The target is an SRPBCC family protein with this sequence: MASLPRIERTPDGRRLVVDRVVGADADTVWRTLTDTEQWPEWGPSVTAVRSRHRYVEPGARGEVQVAGGPWIPFEVETCGNYRWTWRVAEIPATGHAVTPLGEDRSRVAFEIPLLAGGYAVVCHRALDRIASIAENDELSTE

The starting minibinder has this sequence: MKREKIEMNEEDKEYAEIAKEIVEEELEERKRDGLPIDTLPFELAFQYMAATYGGDFAEEYMEAIDEILNQ

Computed backbone of the complex, before any changes:
């Protein structure tokens, strides 16, 4: 279900995109992406998050802890219409997007600045974890 | 607590090789066209790769990129 990395045009310019299909509806996947409490569960390099906002919002600020080490500041730039972007260490970082594919299927994508393209292999694992979380969440909701 | 490093499987290796090729092509294009190349995105990618898969992999990736930067 995961596609190979490719260059695509995004609202922020050309990016290296990696994506996959997830067996959950778009709102469930969106919740997984925007719930900062879930980031350590799906972000392989993220061990903790500090944020005043549980869910991503435009202008939200906080810090992420990488590999149990340094805390790196972030600021959410855009968030809406199933897409959000941020700056990390004051430079543009990943975009995150969800595309509905039907009632119980969606496509989730990371949009990676081209010169940070090596991050694609980390995002590949993150996509698997996002899929697992979102699919289990949909099954668990009452 | 620290997260255990992930062992790269064959799919991860394929992703890494394709992503590296794409980055290498972009770098060569920017050098050819005289466009600026900011190194901070490489440094951040390196940190996350090392955190996830270990330093040996991340260093091997960066060596390939450095070869292009120094041509």
């Amino acid at each position: 279900m995961a596609s190979l990395p490719r260059i695509e045009r995004t609202p922020d310019g050309r990016r290296l995109v990696v994506d996959r299909v997830v067996g959950a509806d778009a709102d469930t996947v969106w919740r997984t992406l925007t719930d900062t409490e879930q980031w350590p569960e799906w972000g392989p390099s993220v061990t903790a998050v500090r944020s005043r906002h549980r869910y991503v919002e435009p202008g939200a600020r906080g810090e992420v802890q990488v590999a149990g080490g340094p805390w790196i500041p972030f600021e959410v730039e855009t968030c809406g219409n199933y897409r959000w972007t941020w700056r990390v260490a004051e430079i543009p970082a990943t975009g995150h997007a969800v595309t509905p594919l039907g009632e119980d299927r969606s496509r989730v994508a990371f949009e990676i600045p081209l010169l940070a393209g090596g991050y694609a292999v980390v995002c590949h694992r993150a996509l698997d974890r996002i899929a697992s979380i979102a699919e289990n969440d949909e099954l668990s909701t009452e | 607590m620290k997260r255990e490093k992930i062992e790269m499987n064959e799919e991860d290796k394929e992703y890494a090789e394709i992503a590296k090729e794409i980055v290498e092509e972009e770098l060569e294009e920017r050098k050819r066209d005289g466009l600026p190349i900011d190194t901070l995105p490489f440094e951040l990618a390196f940190q996350y790769m090392a955190a996830t898969y270990g330093g040996d992999f991340a260093e091997e990736y960066m060596e390939a990129i450095d070869e292009i930067l120094n041509q």

All structures and binding effects here are computed, and experiments would be needed to confirm them.

The first round changes binder Glu7 to Arg and Glu26 to Phe. Glu7, in a loop, grazes target Arg125, while Glu26, in helix 1, forms a salt bridge with target Arg14 and rests against Leu114. The pair likely makes a far poorer binder than the starting design, which remains the parent sequence. No reliable bound structure emerges. Losing two negative charges near target arginines may be responsible.

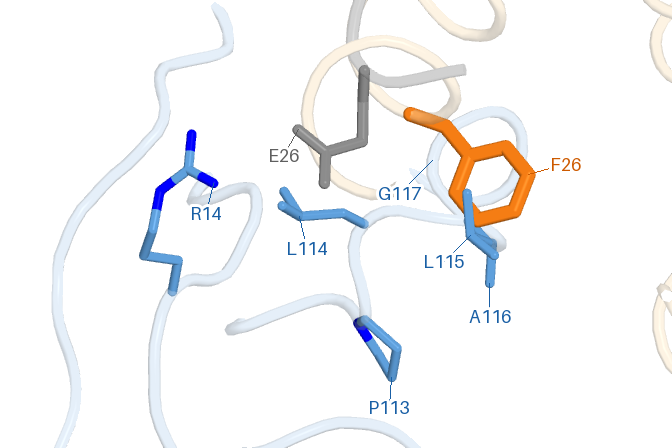
Glu26 to Phe is overlaid on the parent's pose, with the old side chain gray, the new one orange, and target residues including Arg14 and Leu114 blue. In every panel, a dashed line is a polar contact in that particular model; the text goes by what most predictions agree on, which may be fewer bonds.

Round two changes Arg3 to Lys and Tyr15 to Val. Arg3, in a loop, hydrogen-bonds to the target backbone at Pro40, Gly43, Pro44 and Val46. Tyr15, in helix 1, bonds to the backbone of target Ser3 and contacts Leu4, Pro5, Val18 and His124. This variant is predicted to be the stronger binder and becomes the parent sequence. Lys3 keeps the backbone bonds except that to Pro44, and leans on target Val46 and Thr47. Val15 meets target Pro5, Val121 and His124, and binder Glu11 gains a hydrogen bond to that histidine. The compact valine may let helix 1 settle better, though either change could account for the gain.

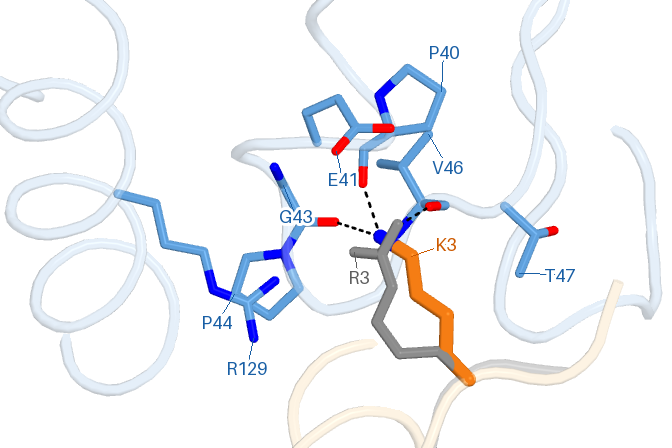
Arg3 to Lys is shown with target Pro40, Gly43, Val46 and Thr47.

Round three changes Ile22 to Met and Asp38 to His. Ile22, in helix 1, contacts target Ile7 and Leu16, while loop residue Asp38 skims target Ile91 and Leu115. Together they are a large setback for predicted binding and are dropped. Met22 additionally reaches target Arg6, but binder Glu11 loses its hydrogen bond and Ala16 leaves target Val121. The longer methionine may unsettle helix 1.

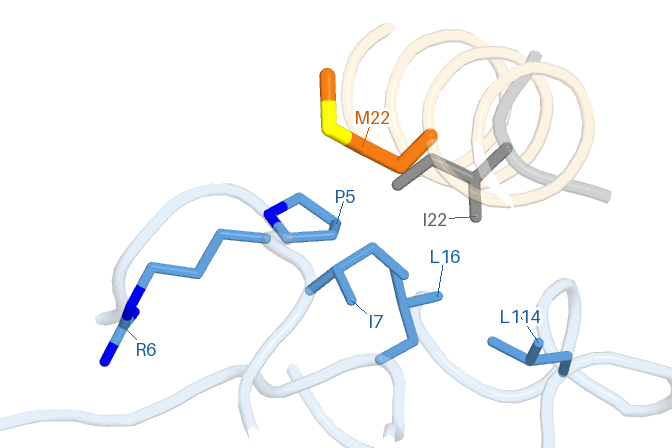
Ile22 to Met is shown with target Arg6, Ile7 and Leu16.

Round four changes Asp12 to Tyr, Arg30 to Ile, Pro41 to Tyr and Phe42 to Met, across helices 1 and 2. Asp12 forms a salt bridge with target Arg125, and the others all touch target Leu115. The result likely binds far more poorly, so the parent sequence stays. The variant cannot be placed with confidence, perhaps because it removes a charge pair while reshaping a hydrophobic patch.

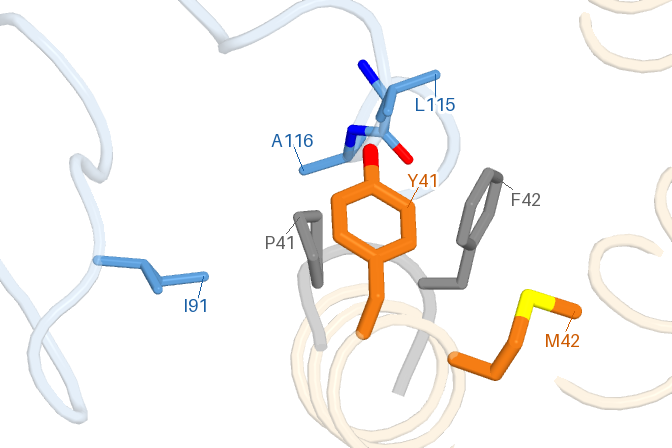
Pro41 to Tyr and Phe42 to Met are overlaid on the parent's pose near target Ile91, Leu115 and Ala116.

Round five changes Met1 to Asn and Leu27 to Ile. Terminal Met1 brushes target Thr47, and Leu27, in helix 1, has no lasting target contact. The variant is modelled as the stronger binder, and both changes carry forward. Asn1 still brushes Thr47, and Ile27 just reaches target Leu115. These faint contacts do not explain the gain.

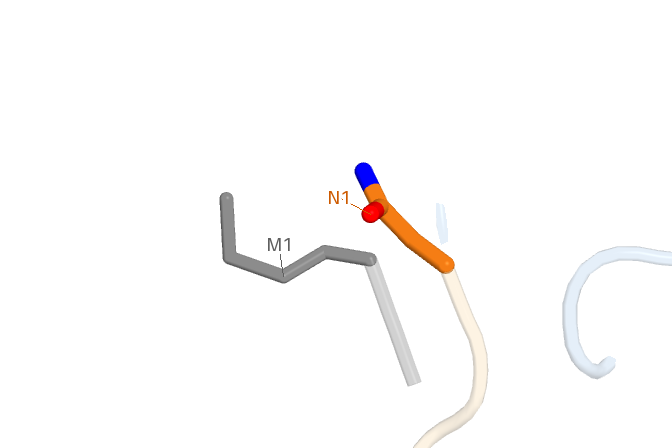
Met1 to Asn is shown with no target residue near enough to draw.

Round six changes Glu7 to Lys, Ala19 to Gly, Pro41 to Val and Tyr48 to Gly. Glu7 hydrogen-bonds through its backbone to target Arg125, and Ala19, in helix 1, grazes the target around Gly117. In helix 2, Pro41 contacts target Ile91, Leu115 and Ala116, and Tyr48 contacts target Ser45, Val66 and Tyr119. The set improves predicted binding and gives the new parent sequence. Lys7 keeps the backbone bond, Val41 retains Leu115 and Ala116, and both glycines make only light contact. Binder Ile6, Asp12 and Ile22 gain packing against target Arg125, Val121 and Leu114, respectively, although Glu26 loses its salt bridge. Less bulk may let the helices seat better, but no change is tested alone.

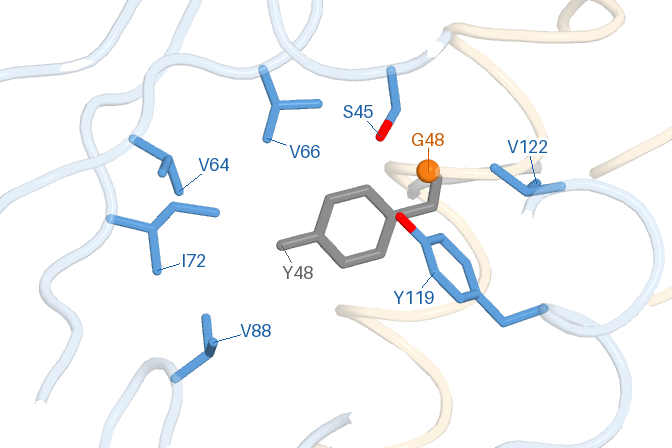
Tyr48 to Gly is shown with target Ser45, Val66 and Tyr119.

Round seven changes Glu26 to Tyr and Phe57 to Met. Glu26 now lies against target Leu114 and Leu115, and Phe57, in helix 3, against target Val121. This is likely a far poorer binder than the parent sequence and is discarded. Its placement is uncertain. A ring may fit badly at position 26, or flexible methionine may cover Val121 less well.

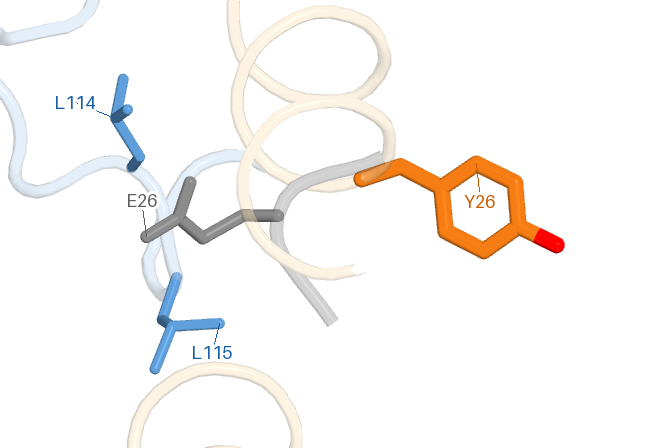
Glu26 to Tyr is overlaid on the parent's pose near target Leu114 and Leu115.

Round eight changes Val23 to Ile and Leu40 to Phe. Val23, in helix 1, contacts target Leu115 and Gly117, and Leu40, in helix 2, contacts target Ile91. The variant is predicted to be the weaker binder, so the parent sequence stands. Ile23 keeps the same partners and Phe40 adds target Ala89, but binder Leu44 loses target Val88. The larger ring may displace its neighbour.

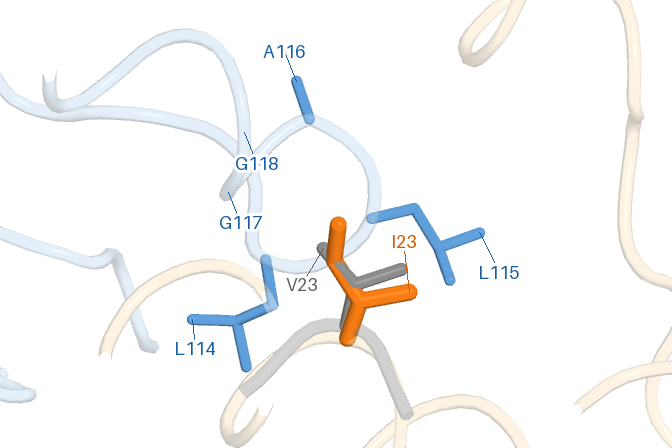
Val23 to Ile is shown with target Leu115 and Gly117.

Round nine changes Asn1 to Ala, Lys3 to Arg, Glu26 to Lys and Val41 to Leu. Asn1 skims target Thr47, Lys3 bonds to the nearby target backbone, and Glu26 and Val41 both touch target Leu115. The combination is a large setback for computed binding and is dropped. No dependable complex is obtained. Since the starting design accommodates Arg3, charge reversal at position 26 near target Arg14 is a more plausible cause.

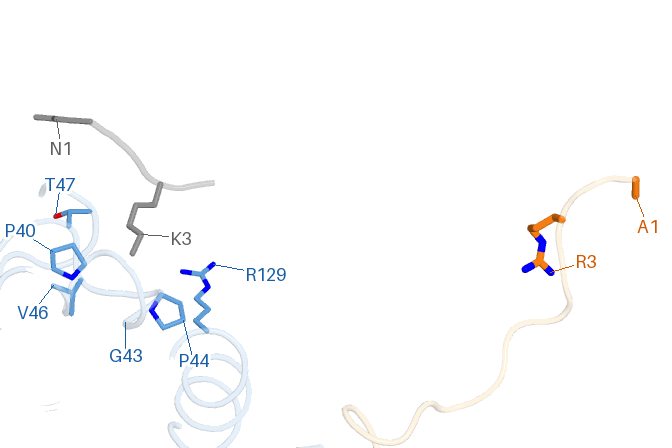
Lys3 to Arg and Asn1 to Ala are overlaid on the parent's pose near target Gly43, Val46 and Thr47.

Round ten changes Ile18 to Met in helix 1, and Phe42 to Ile, Ala45 to Trp and Thr52 to Trp in helix 2. Ile18 contacts target Leu4 and Pro5, Phe42 meets target Leu115, Ala45 grazes target Tyr119, and Thr52 touches target Pro44 and Val122. The result likely binds far more poorly and is not kept. Trp45 reaches target Ala93 and Thr94, and Trp52 reaches target Arg125 and Arg129. However, binder Ile6 and Lys7 lose their hold on Arg125, and Leu40 leaves target Ile91. The tryptophans may gain contacts at the expense of more useful ones.

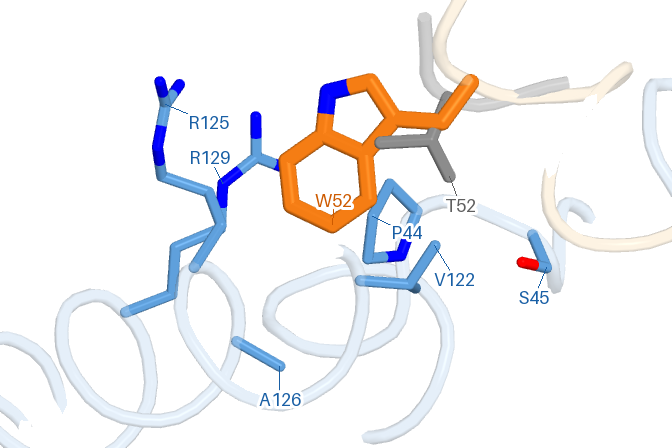
Thr52 to Trp is shown with target Pro44, Val122, Arg125 and Arg129.

Round eleven changes Ala51 to Ser and Tyr53 to Leu in helix 2. Ala51 contacts target Ser45 and Ala67. Tyr53 hydrogen-bonds to the backbone of target Val121 and covers Val121, Val122 and Arg125. The variant is modelled as the weaker binder and is set aside. Ser51 keeps its partners, but Leu53 loses the hydrogen bond and the Val122 contact, suggesting that tyrosine's reach and hydroxyl matter.

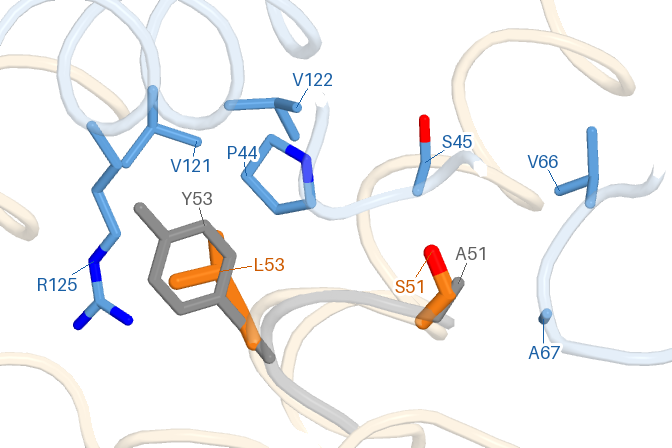
Tyr53 to Leu and Ala51 to Ser are shown with target Ser45, Ala67, Val121 and Val122.

Round twelve changes Asp12 to Gln and Glu14 to Asp in helix 1. Asp12 pairs with target Arg125 and touches Val121, while Glu14 rests on target Leu4. These changes are a large setback for predicted binding, and the parent sequence stays. No bound arrangement is convincing. Neutral glutamine cannot form the salt bridge, and the shorter aspartate may fall short of Leu4.

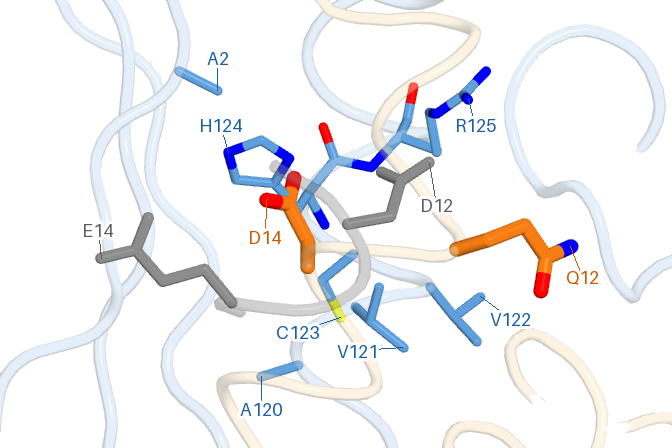
Glu14 to Asp and Asp12 to Gln are overlaid on the parent's pose near target Ala2, Val121 and Arg125.

Round thirteen changes Asp38 to Tyr and Gly48 to Lys. Asp38 brushes target Ile91, and Gly48 lightly meets target Ser45, Tyr119 and Val122. The pair likely makes a far poorer binder and is dropped. The complex is too uncertain to interpret. Tyrosine fits at position 48 in earlier designs, so burying lysine's charge may matter more than its size.

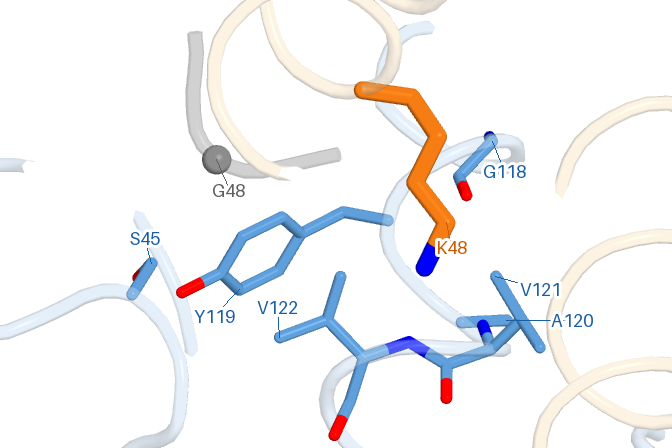
Gly48 to Lys is overlaid on the parent's pose near target Ser45, Tyr119 and Val122.

Round fourteen changes Asn1 to Leu, Ala16 to Glu, Gly19 to Ala and Leu40 to Val. Asn1 and Gly19 touch the target only lightly, while Ala16, in helix 1, contacts target Val121 and Leu40 contacts target Ile91. The variant is predicted to be much the weaker binder and is discarded. It has no trustworthy placement, possibly because Glu16 would press a charge against hydrophobic Val121.

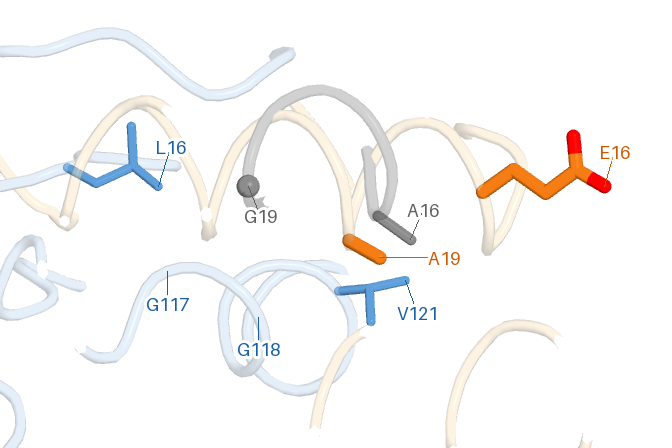
Ala16 to Glu and Gly19 to Ala are overlaid on the parent's pose near target Leu16, Gly117 and Val121.

Round fifteen changes Ile6 to Tyr, Asn9 to Val, Gly19 to Tyr and Arg30 to Phe. In the opening loop, Ile6 rests on target Arg125 and Asn9 skims it. Gly19 grazes target Leu16, Gly117 and Gly118, and Arg30 contacts target Leu115. The set is a large setback for modelled binding and is not kept. No reliable structure results. Position 19, which accepts alanine or glycine, may lack room for a ring.

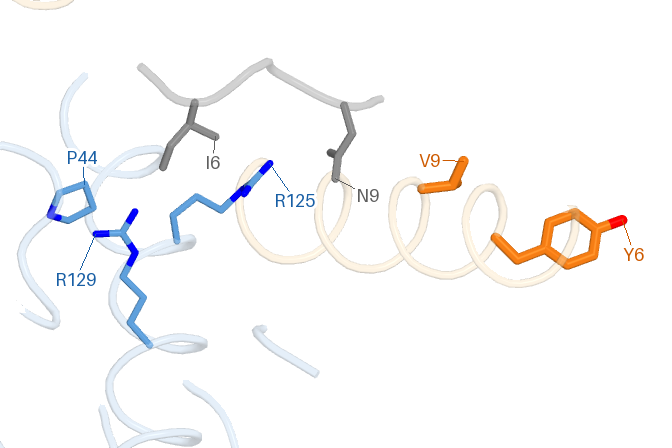
Ile6 to Tyr and Asn9 to Val are overlaid on the parent's pose near target Pro44, Arg125 and Arg129.

Round sixteen changes Lys3 to Ile, Asn9 to Tyr, Asp12 to Phe and Val15 to Leu. Lys3 bonds to the target backbone, Asn9 grazes target Arg125, Asp12 pairs with that arginine, and Val15 contacts target Pro5, Ala120, Val121 and His124. This is likely a poorer binder, so the parent sequence stays. Ile3 and Tyr9 make no lasting contact, Phe12 only brushes Val121, and Leu15 trades Ala120 for target Leu4. Binder Ile6 and Lys7 also release Arg125. The lost polar bonds probably outweigh gains such as a salt bridge between binder Glu29 and target Arg14.

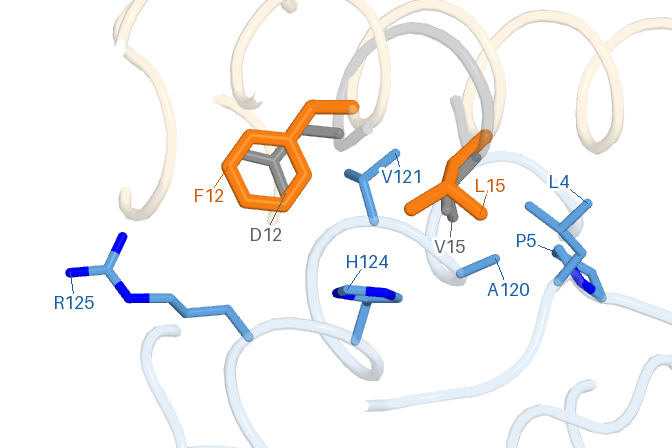
Val15 to Leu and Asp12 to Phe are shown with target Leu4, Pro5, Val121 and Arg125.

The best design carries Met1 to Asn, Arg3 to Lys, Glu7 to Lys, Tyr15 to Val, Ala19 to Gly, Leu27 to Ile, Pro41 to Val and Tyr48 to Gly. It is predicted to bind far better than the start, with a confidently modelled interface. Its sequence is: NKKEKIKMNEEDKEVAEIGKEIVEEEIEERKRDGLPIDTLVFELAFQGMAATYGGDFAEEYMEAIDEILNQ

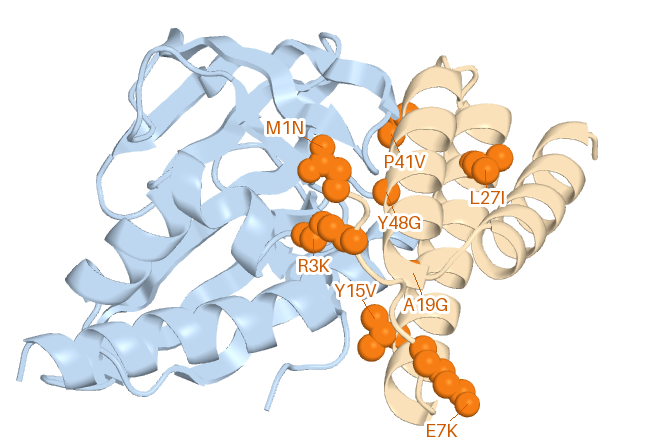
The final complex shows the target pale blue and the binder pale orange, with side chains that differ from the start as orange spheres.

For this target, the predictions favor a close, largely hydrophobic fit along its Leu114 to Val122 stretch. Binder Val15, Ala16, Val23 and Val41 supply compact side chains there, Phe42 and Phe57 supply rings, and glycines at 19 and 48 leave room. On the flanks, binder Ile18 and Ile22 cover nonpolar residues near the target's N-terminus, and Leu40 and Leu44 cover target Ile91.

The favored polar anchors are binder Lys3, Tyr53 and Tyr61 bonding to the target backbone, Glu11 bonding to target His124, and acidic Asp12 holding target Arg125 with help from Ile6 and the Lys7 backbone. Because every round combines changes, advice on single positions remains an inference. Still, the predictions argue against replacing Asp12, Glu26 or Tyr53, putting charge at binder positions 16 or 48, or adding large rings at 19, 45 or 52.